Redesigning a nanobody against cysteine proteinase inhibitor 6

The target was cysteine proteinase inhibitor 6 from Phtheirospermum japonicum, possibly a single domain of it: MYSFQAAASSAAVPGDFQPIKNLTDPSVVKIAKFAVAAHNKQPKATKLELDRIIGGRVRVADGFTYRLTISTTGKSSITKKIEIYSASVFQKLGGKVLKLISFQKNFKN

The starting binder was a nanobody: QVQLVESGGGLVQVGGSLRLSCVVSGSISGFGHMGWYRQAPGKRREMVADILFEDLAAYAGSVKGRFTISRDNAKKTSYLQMNNVKPEDTGVYYCRLLLDDDYWGQGTQVTVSS

Computed backbone of the complex, before any changes:
């Protein structure tokens, strides 16, 4: 069993989401790629490719929960149609076990 | 090529303190997920502490309140401050960096003596 502890210089409350400062960090890119790949494995899913990570937040409890905003393109699309998704991913402590919690299209703009 | 090198291990008295360091060398583009693990003789490697980005840290229950993981991204270094050590803290301590691949250091021995 693991416990949460925030750093002394941070005002973060345990379990609150905090913004991800470096969206190009390999650990964040890994989560975004996993989210798209896991979505693509679902029956009848429209196949997507990750375009860019627009933003994200993360919290720690019994693992790390990421909430990412990403842009995507269609995997078979000749035209470059960008669509925005919100993806939520759980990463178990130790980092190797990932689970897609949600993957939802953002219809605003 | 990514390399992790631990240092700071050694002999420490029960109730004492020790600070371990892990320096990451090589070409990498971030340090978002780092951890410390340990392995006692005859036991499997177990997670001690895990830190994400700047300050999101999690700890094994056996070390909570006694150990603190921190990092200095400018120096590419992770630290494990071990306070109030106990005999069960004896083992080889490994630094870990999880990117696309899983990188481990060579380990540093910590021995808690009465």
């Amino acid at each position: 069993m693991y416990s949460f502890q925030a750093a002394a210089s941070s005002a973060a409350v345990p379990g609150d989401f905090q913004p991800i400062k470096n969206l190009t960090d390999p650990s964040v890119v890994k989560i975004a790629k996993f989210a798209v790949a896991a979505h693509n494995k679902q029956p009848k899913a429209t196949k997507l490719e990750l375009d860019r990570i627009i933003g994200g937040r993360v919290r720690v409890a019994d693992g790390f929960t990421y909430r990412l905003t990403i842009s995507t393109t269609g995997k078979s699309s000749i035209t470059k149609k960008i669509e925005i998704y919100s993806a939520s991913v759980f990463q178990k402590l130790g980092g190797k076990v990932l689970k897609l919690i949600s993957f939802q299209k953002n219809f605003k703009n | 090529q990514v390399q992790l090198v631990e240092s700071g291990g050694g002999l420490v008295q029960v109730g004492g303190s020790l600070r371990l360091s892990c320096v990451v060398s090589g070409s990498i583009s971030g340090f978002g997920h780092m951890g410390w693990y340990r392995q006692a003789p005859g036991k499997r490697r177990e997670m001690v502490a895990d830190i994400l980005f700047e300050d999101l840290a999690a700890y094994a229950g056996s070390v909570k309140g006694r150990f603190t993981i921190s990092r200095d991204n400018a120096k590419k270094t992770s630290y494990l401050q071990m306070n109030n050590v106990k005999p069960e803290d004896t083992g080889v301590y490994y630094c870990r960096l999880l990117l696309d691949d899983d990188y481990w250091g060579q380990g540093t021995q910590v021995t808690v003596s009465s």

The site combined a target helix (P26 to K30), a strand surface (V58, V60, F64, Y66 and Q91) and loops carrying Q18, I20, D25 and L93 to K96. The binder's CDR1 lay by the start of the helix, CDR2 covered the strands, and CDR3 reached P26 and the loop around G95. Numbering is sequential along each chain and follows no antibody scheme.

All structures and binding changes were computed for each variant, and none was measured. Each round made replacements in the binder and compared the result with the parent, the best design up to that point.

1. The first replacement was L to Y at position 52, in CDR2, where leucine packed against the target's F64 and Y66. The upshot was weaker predicted binding. Tyrosine kept only F64, the binder shifted, and the backbone of its F31 and G32 lost hydrogen bonds to the target's D25. The larger ring probably did not fit the space leucine had filled.

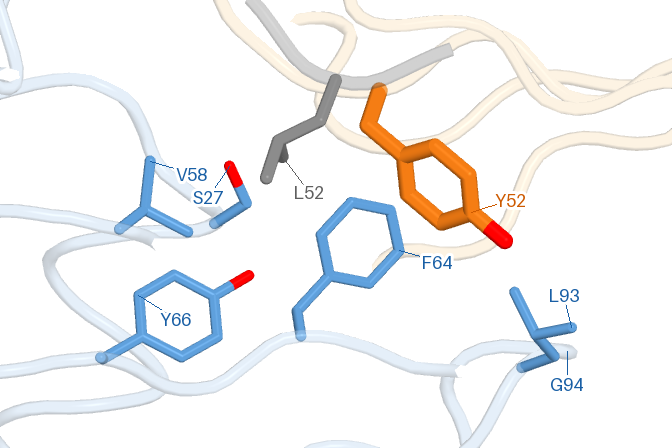
L to Y at position 52 near the target's F64 and Y66, with the old side chain gray, the new one orange and target residues blue. Only one of the repeated predictions is pictured each time, with dashes for its possible hydrogen bonds; the description keeps to bonds found in a majority of the models.

2. This round combined G to P at position 30, L to F at position 52 and L to M at position 98. The old residues had, respectively, grazed the target's D25 and P26, packed on F64 and Y66, and rested on G95. The variant was predicted to be affinity-lowering. Proline only grazed P26, phenylalanine added S27 and methionine moved to G94, while the binder shifted and lost both bonds to D25. Crowding at position 52 may have contributed, but the effects could not be separated.

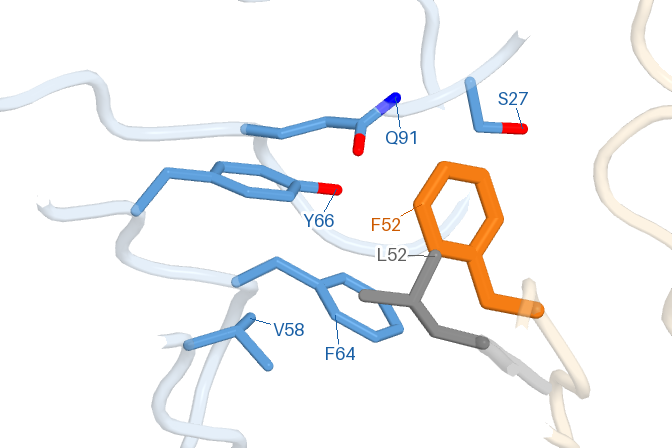
L to F at position 52, with the target's S27, F64 and Y66.

3. Three replacements came together: G to A at position 32, A to R at position 58 and L to P at position 98. The old residues had bonded to the target's D25, packed on L93 and rested on G95, respectively. When evaluated, the combination hurt predicted binding. No reliable arrangement of the complex emerged, so contacts offered no explanation.

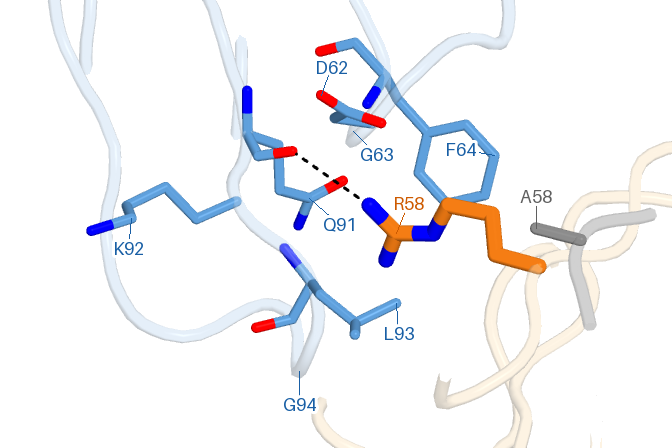
A to R at position 58, with the target's F64, L93 and G94.

4. Next came S to N at position 29, in CDR1, where serine only brushed the target's N22, T24 and P26. Modelled against the target, the variant showed about the same affinity. Asparagine made just a glancing contact with P26, suggesting that this rim position contributed little.

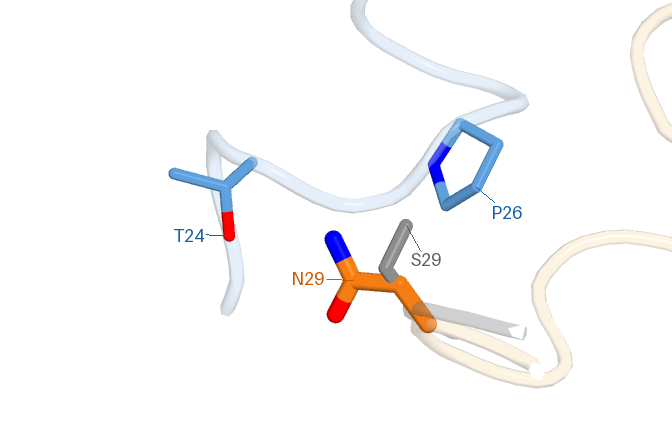
S to N at position 29, with the target's T24 and P26.

5. The replacement L to G at position 98 removed a CDR3 side chain that rested on the target's G95. As a result, predicted affinity was neither gained nor lost. Glycine made no lasting contact, and the shifted binder lost both bonds to D25. However, its H33 gained a hydrogen bond to the target's Q91, and its R96 was no longer close to the like-charged K96. These changes may have offset one another.

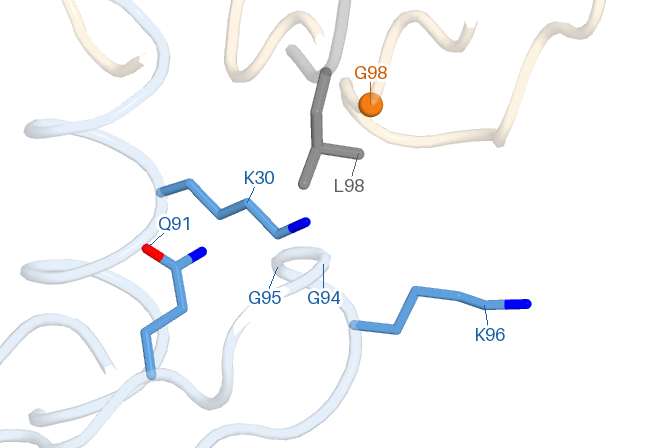
L to G at position 98, with the target's Q91, G95 and K96.

6. This round tested F to K at position 31, in CDR1, whose backbone bonded to the target's D25. The variant was expected to bind worse. Lysine merely skimmed D25 and P26, forming no salt bridge. Both CDR1 bonds to D25 disappeared, although the binder's E54 gained bonds to the backbone of the target's K21 and N22. The charged side chain may have unsettled the loop.

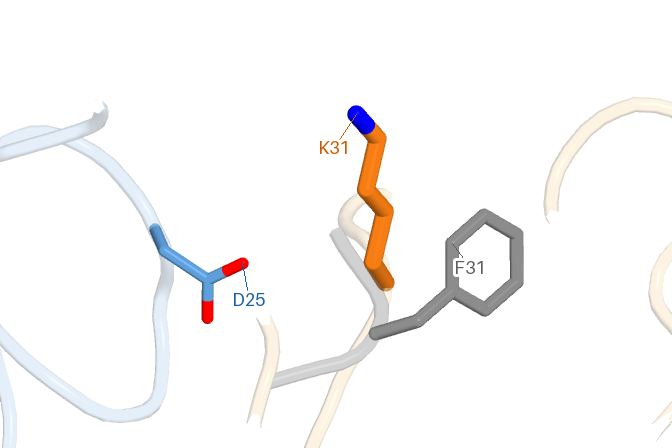
F to K at position 31, with the target's D25.

7. The replacement R for L, written L to R at position 52, again altered the residue packed on the target's F64 and Y66. The prediction classed it as affinity-lowering. Arginine kept F64 and bonded to Q91, but it left Y66, and the binder shifted and lost its bonds to D25. A long, charged side chain seemed poorly suited to this aromatic patch.

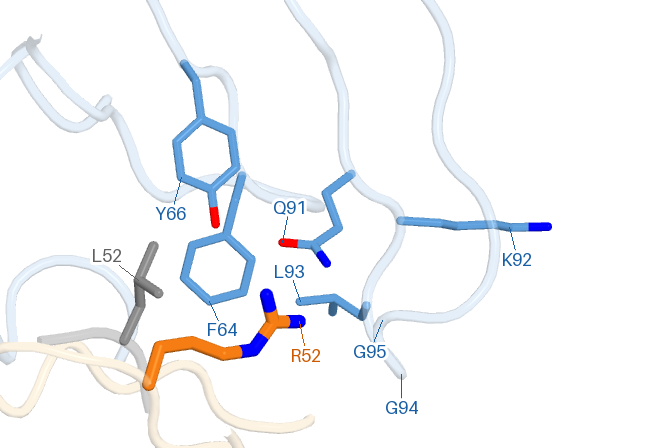
L to R at position 52, with the target's F64, Y66 and Q91.

8. Next was S to T at position 29, the serine lying loosely by the target's N22, T24 and P26. On evaluation, this neither helped nor hurt predicted binding. Threonine only grazed P26, as asparagine had, so small polar residues appeared interchangeable here.

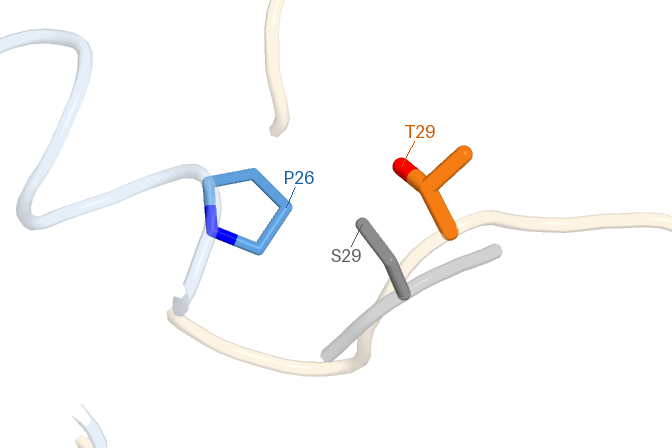
S to T at position 29, with the target's P26.

9. The replacement G to F at position 32 put a ring on a residue whose backbone bonded to the target's D25. Modelled against the target, it gave a loss in affinity. Phenylalanine packed on P26, but the binder shifted, both D25 bonds broke, and its H33 and D50 left the target's F64. There was probably too little room for a bulky side chain so near the helix.

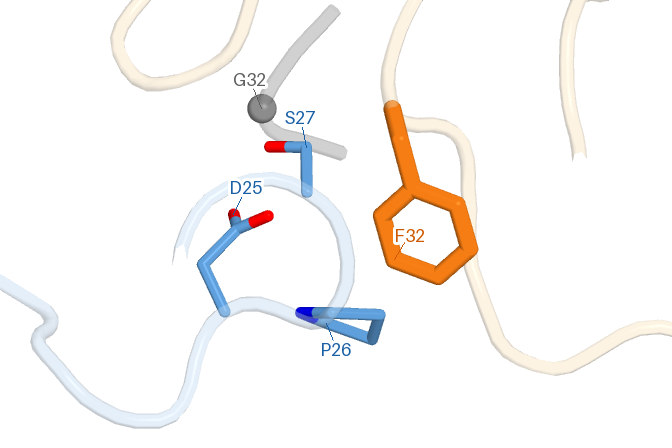
G to F at position 32, with the target's D25, P26 and S27.

10. This round tested L to F at position 52 alone, exchanging the leucine that lay on the target's F64 and Y66. With this change, predicted affinity was lost. The complex could not be placed with confidence, so the cause was unclear, though the result echoed that of tyrosine.

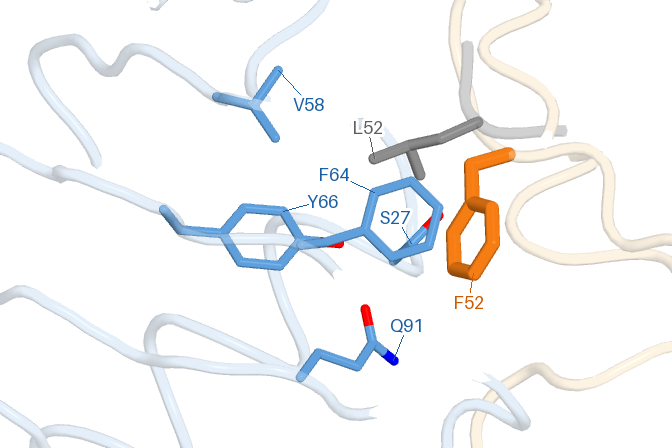
L to F at position 52, with the target's V58, F64 and Y66.

11. The replacement H to M at position 33 changed a CDR1 residue packed against the target's F64. This time the variant was predicted to bind better, and it became the parent. Methionine kept that contact, while the binder's A58 moved from the target's L93 to F64. A flexible, nonpolar side chain probably suited the phenyl ring better than polar histidine had.

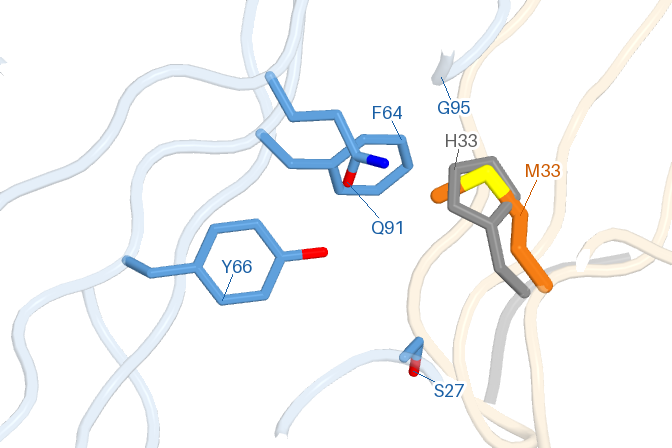
H to M at position 33, with the target's F64, Y66 and Q91.

12. This round combined S to Y at position 29, L to K at position 52 and D to N at position 55. Serine had grazed the target's P26, leucine had packed on F64 and Y66, and aspartate had grazed Q18. The variant was predicted to be strongly affinity-lowering. Tyrosine packed on P26, lysine touched F64 and bonded to Y66 and Q91, and asparagine had no stable partner. Placing a charge on the aromatic patch was a plausible cause, given round 7, but lysine was not tested alone.

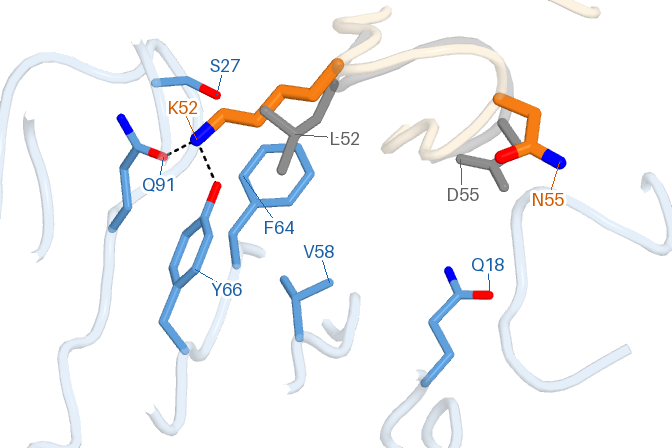
L to K at position 52 and D to N at position 55, with the target's Q18, F64, Y66 and Q91.

13. Next came F to V at position 31, which in this parent only brushed the target's P26. Evaluation left predicted binding essentially unchanged. Valine made the same marginal contact. The ring thus appeared dispensable, and the earlier loss with lysine may have reflected its charge.

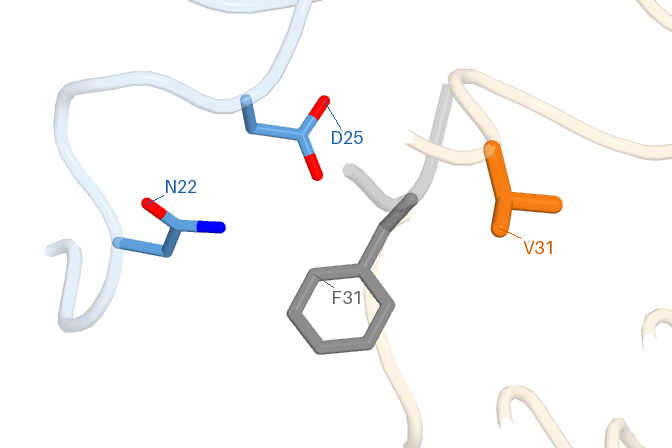
F to V at position 31, with the target's N22 and D25.

14. The replacement L to R at position 98 changed the residue resting on the target's G95. Modelled against the target, it gave a gain in affinity and became the parent. Arginine bonded to the G95 backbone, the binder's framework residues Y37 and M47 packed on G94, and its L52 reached V58. The binder's D50 lost a bond to G94, and its L56 left F64. Glycines leave the backbone exposed, which probably favored a long hydrogen-bond donor over leucine, whose removal had made little difference.

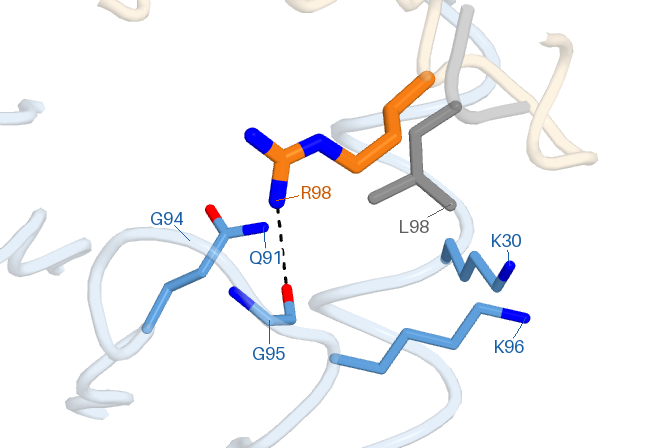
L to R at position 98, with the target's G94, G95 and K96.

15. This round tested F to G at position 53, in CDR2, where the ring packed against the target's I20 and V28. As a result, much predicted affinity was lost. Glycine held no contact and the binder shifted, suggesting that the ring had been a hydrophobic anchor.

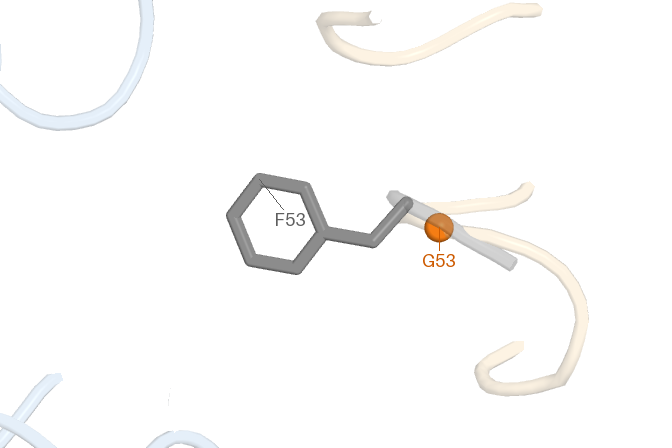
F to G at position 53, with the old binder laid onto the new pose and no target residue near enough to draw.

16. Three replacements were combined: D to T at position 55, L to S at position 99 and D to W at position 100. The old residues had, respectively, grazed the target's Q18, packed on P26 and bonded through the backbone to K30. The variant was expected to bind better and became the parent. Threonine bonded to Q18, serine's backbone bonded to K30, and tryptophan kept its position's backbone bond while covering P26, V29 and K30. The binder shifted: its M33 backbone gained a bond to the target's S27, the D25 bonds were lost, and its D102 no longer packed on K96. Broader coverage of the helix may have helped, but no single replacement could be credited.

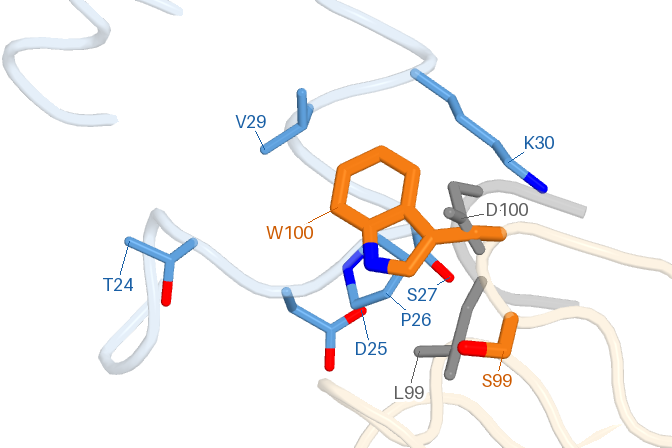
D to W at position 100 and L to S at position 99, with the target's P26, V29 and K30.

17. The replacement L to F at position 52 was tried in this new parent, where leucine packed on the target's V58, F64 and Y66. It was predicted to be affinity-lowering. Phenylalanine added I20 and V28, and the D25 bonds returned, but in the shifted complex the binder's F53 left I20 and its M33 lost the bond to S27. The ring seemed to compete with its neighbor, so additional contacts did not mean a better fit.

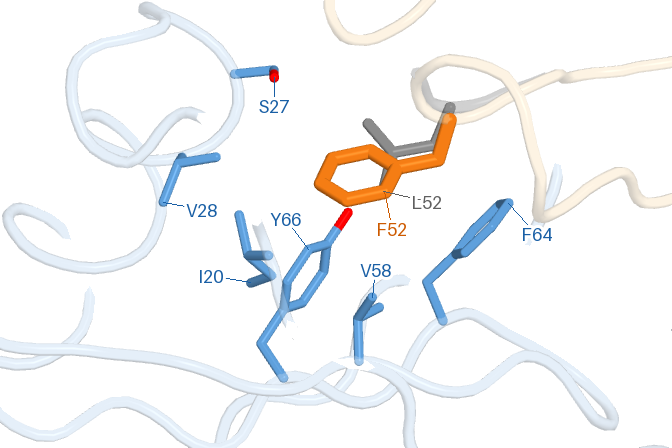
L to F at position 52, with the target's I20, V28, V58, F64 and Y66.

The best design came from round 16 and carried M33, T55, R98, S99 and W100. It was predicted to bind far better than the starting nanobody, with a confidently modelled interface: QVQLVESGGGLVQVGGSLRLSCVVSGSISGFGMMGWYRQAPGKRREMVADILFETLAAYAGSVKGRFTISRDNAKKTSYLQMNNVKPEDTGVYYCRLRSWDDYWGQGTQVTVSS

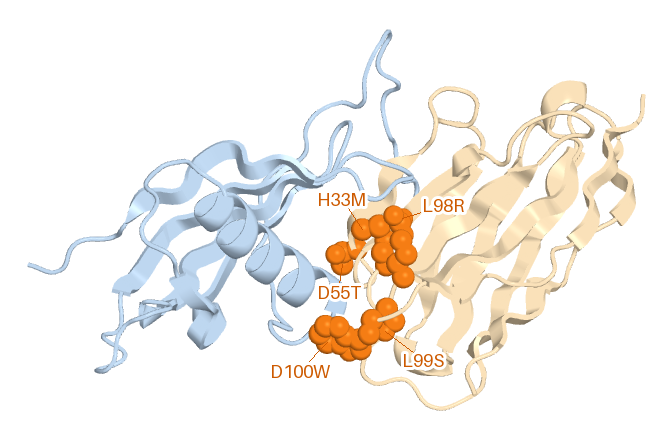
The final complex, with the target pale blue, the binder pale orange and side chains that differ from the start shown as orange spheres.

The predictions favored a hydrophobic core: binder L52 on the target's V58, F64 and Y66, F53 against I20 and V28, and M33 on F64. Around it, they favored a long hydrogen-bond donor at position 98 for the exposed G95 backbone. As a group, they also favored T55 bonding to Q18 and S99 and W100 engaging the helix. Position 29 tolerated small polar residues and position 31 tolerated valine, while the bonds to the target's D25 could be given up. The changes to avoid were aromatic or positively charged residues at position 52, loss of the side chain at 53, a bulky ring at 32 and lysine at 31.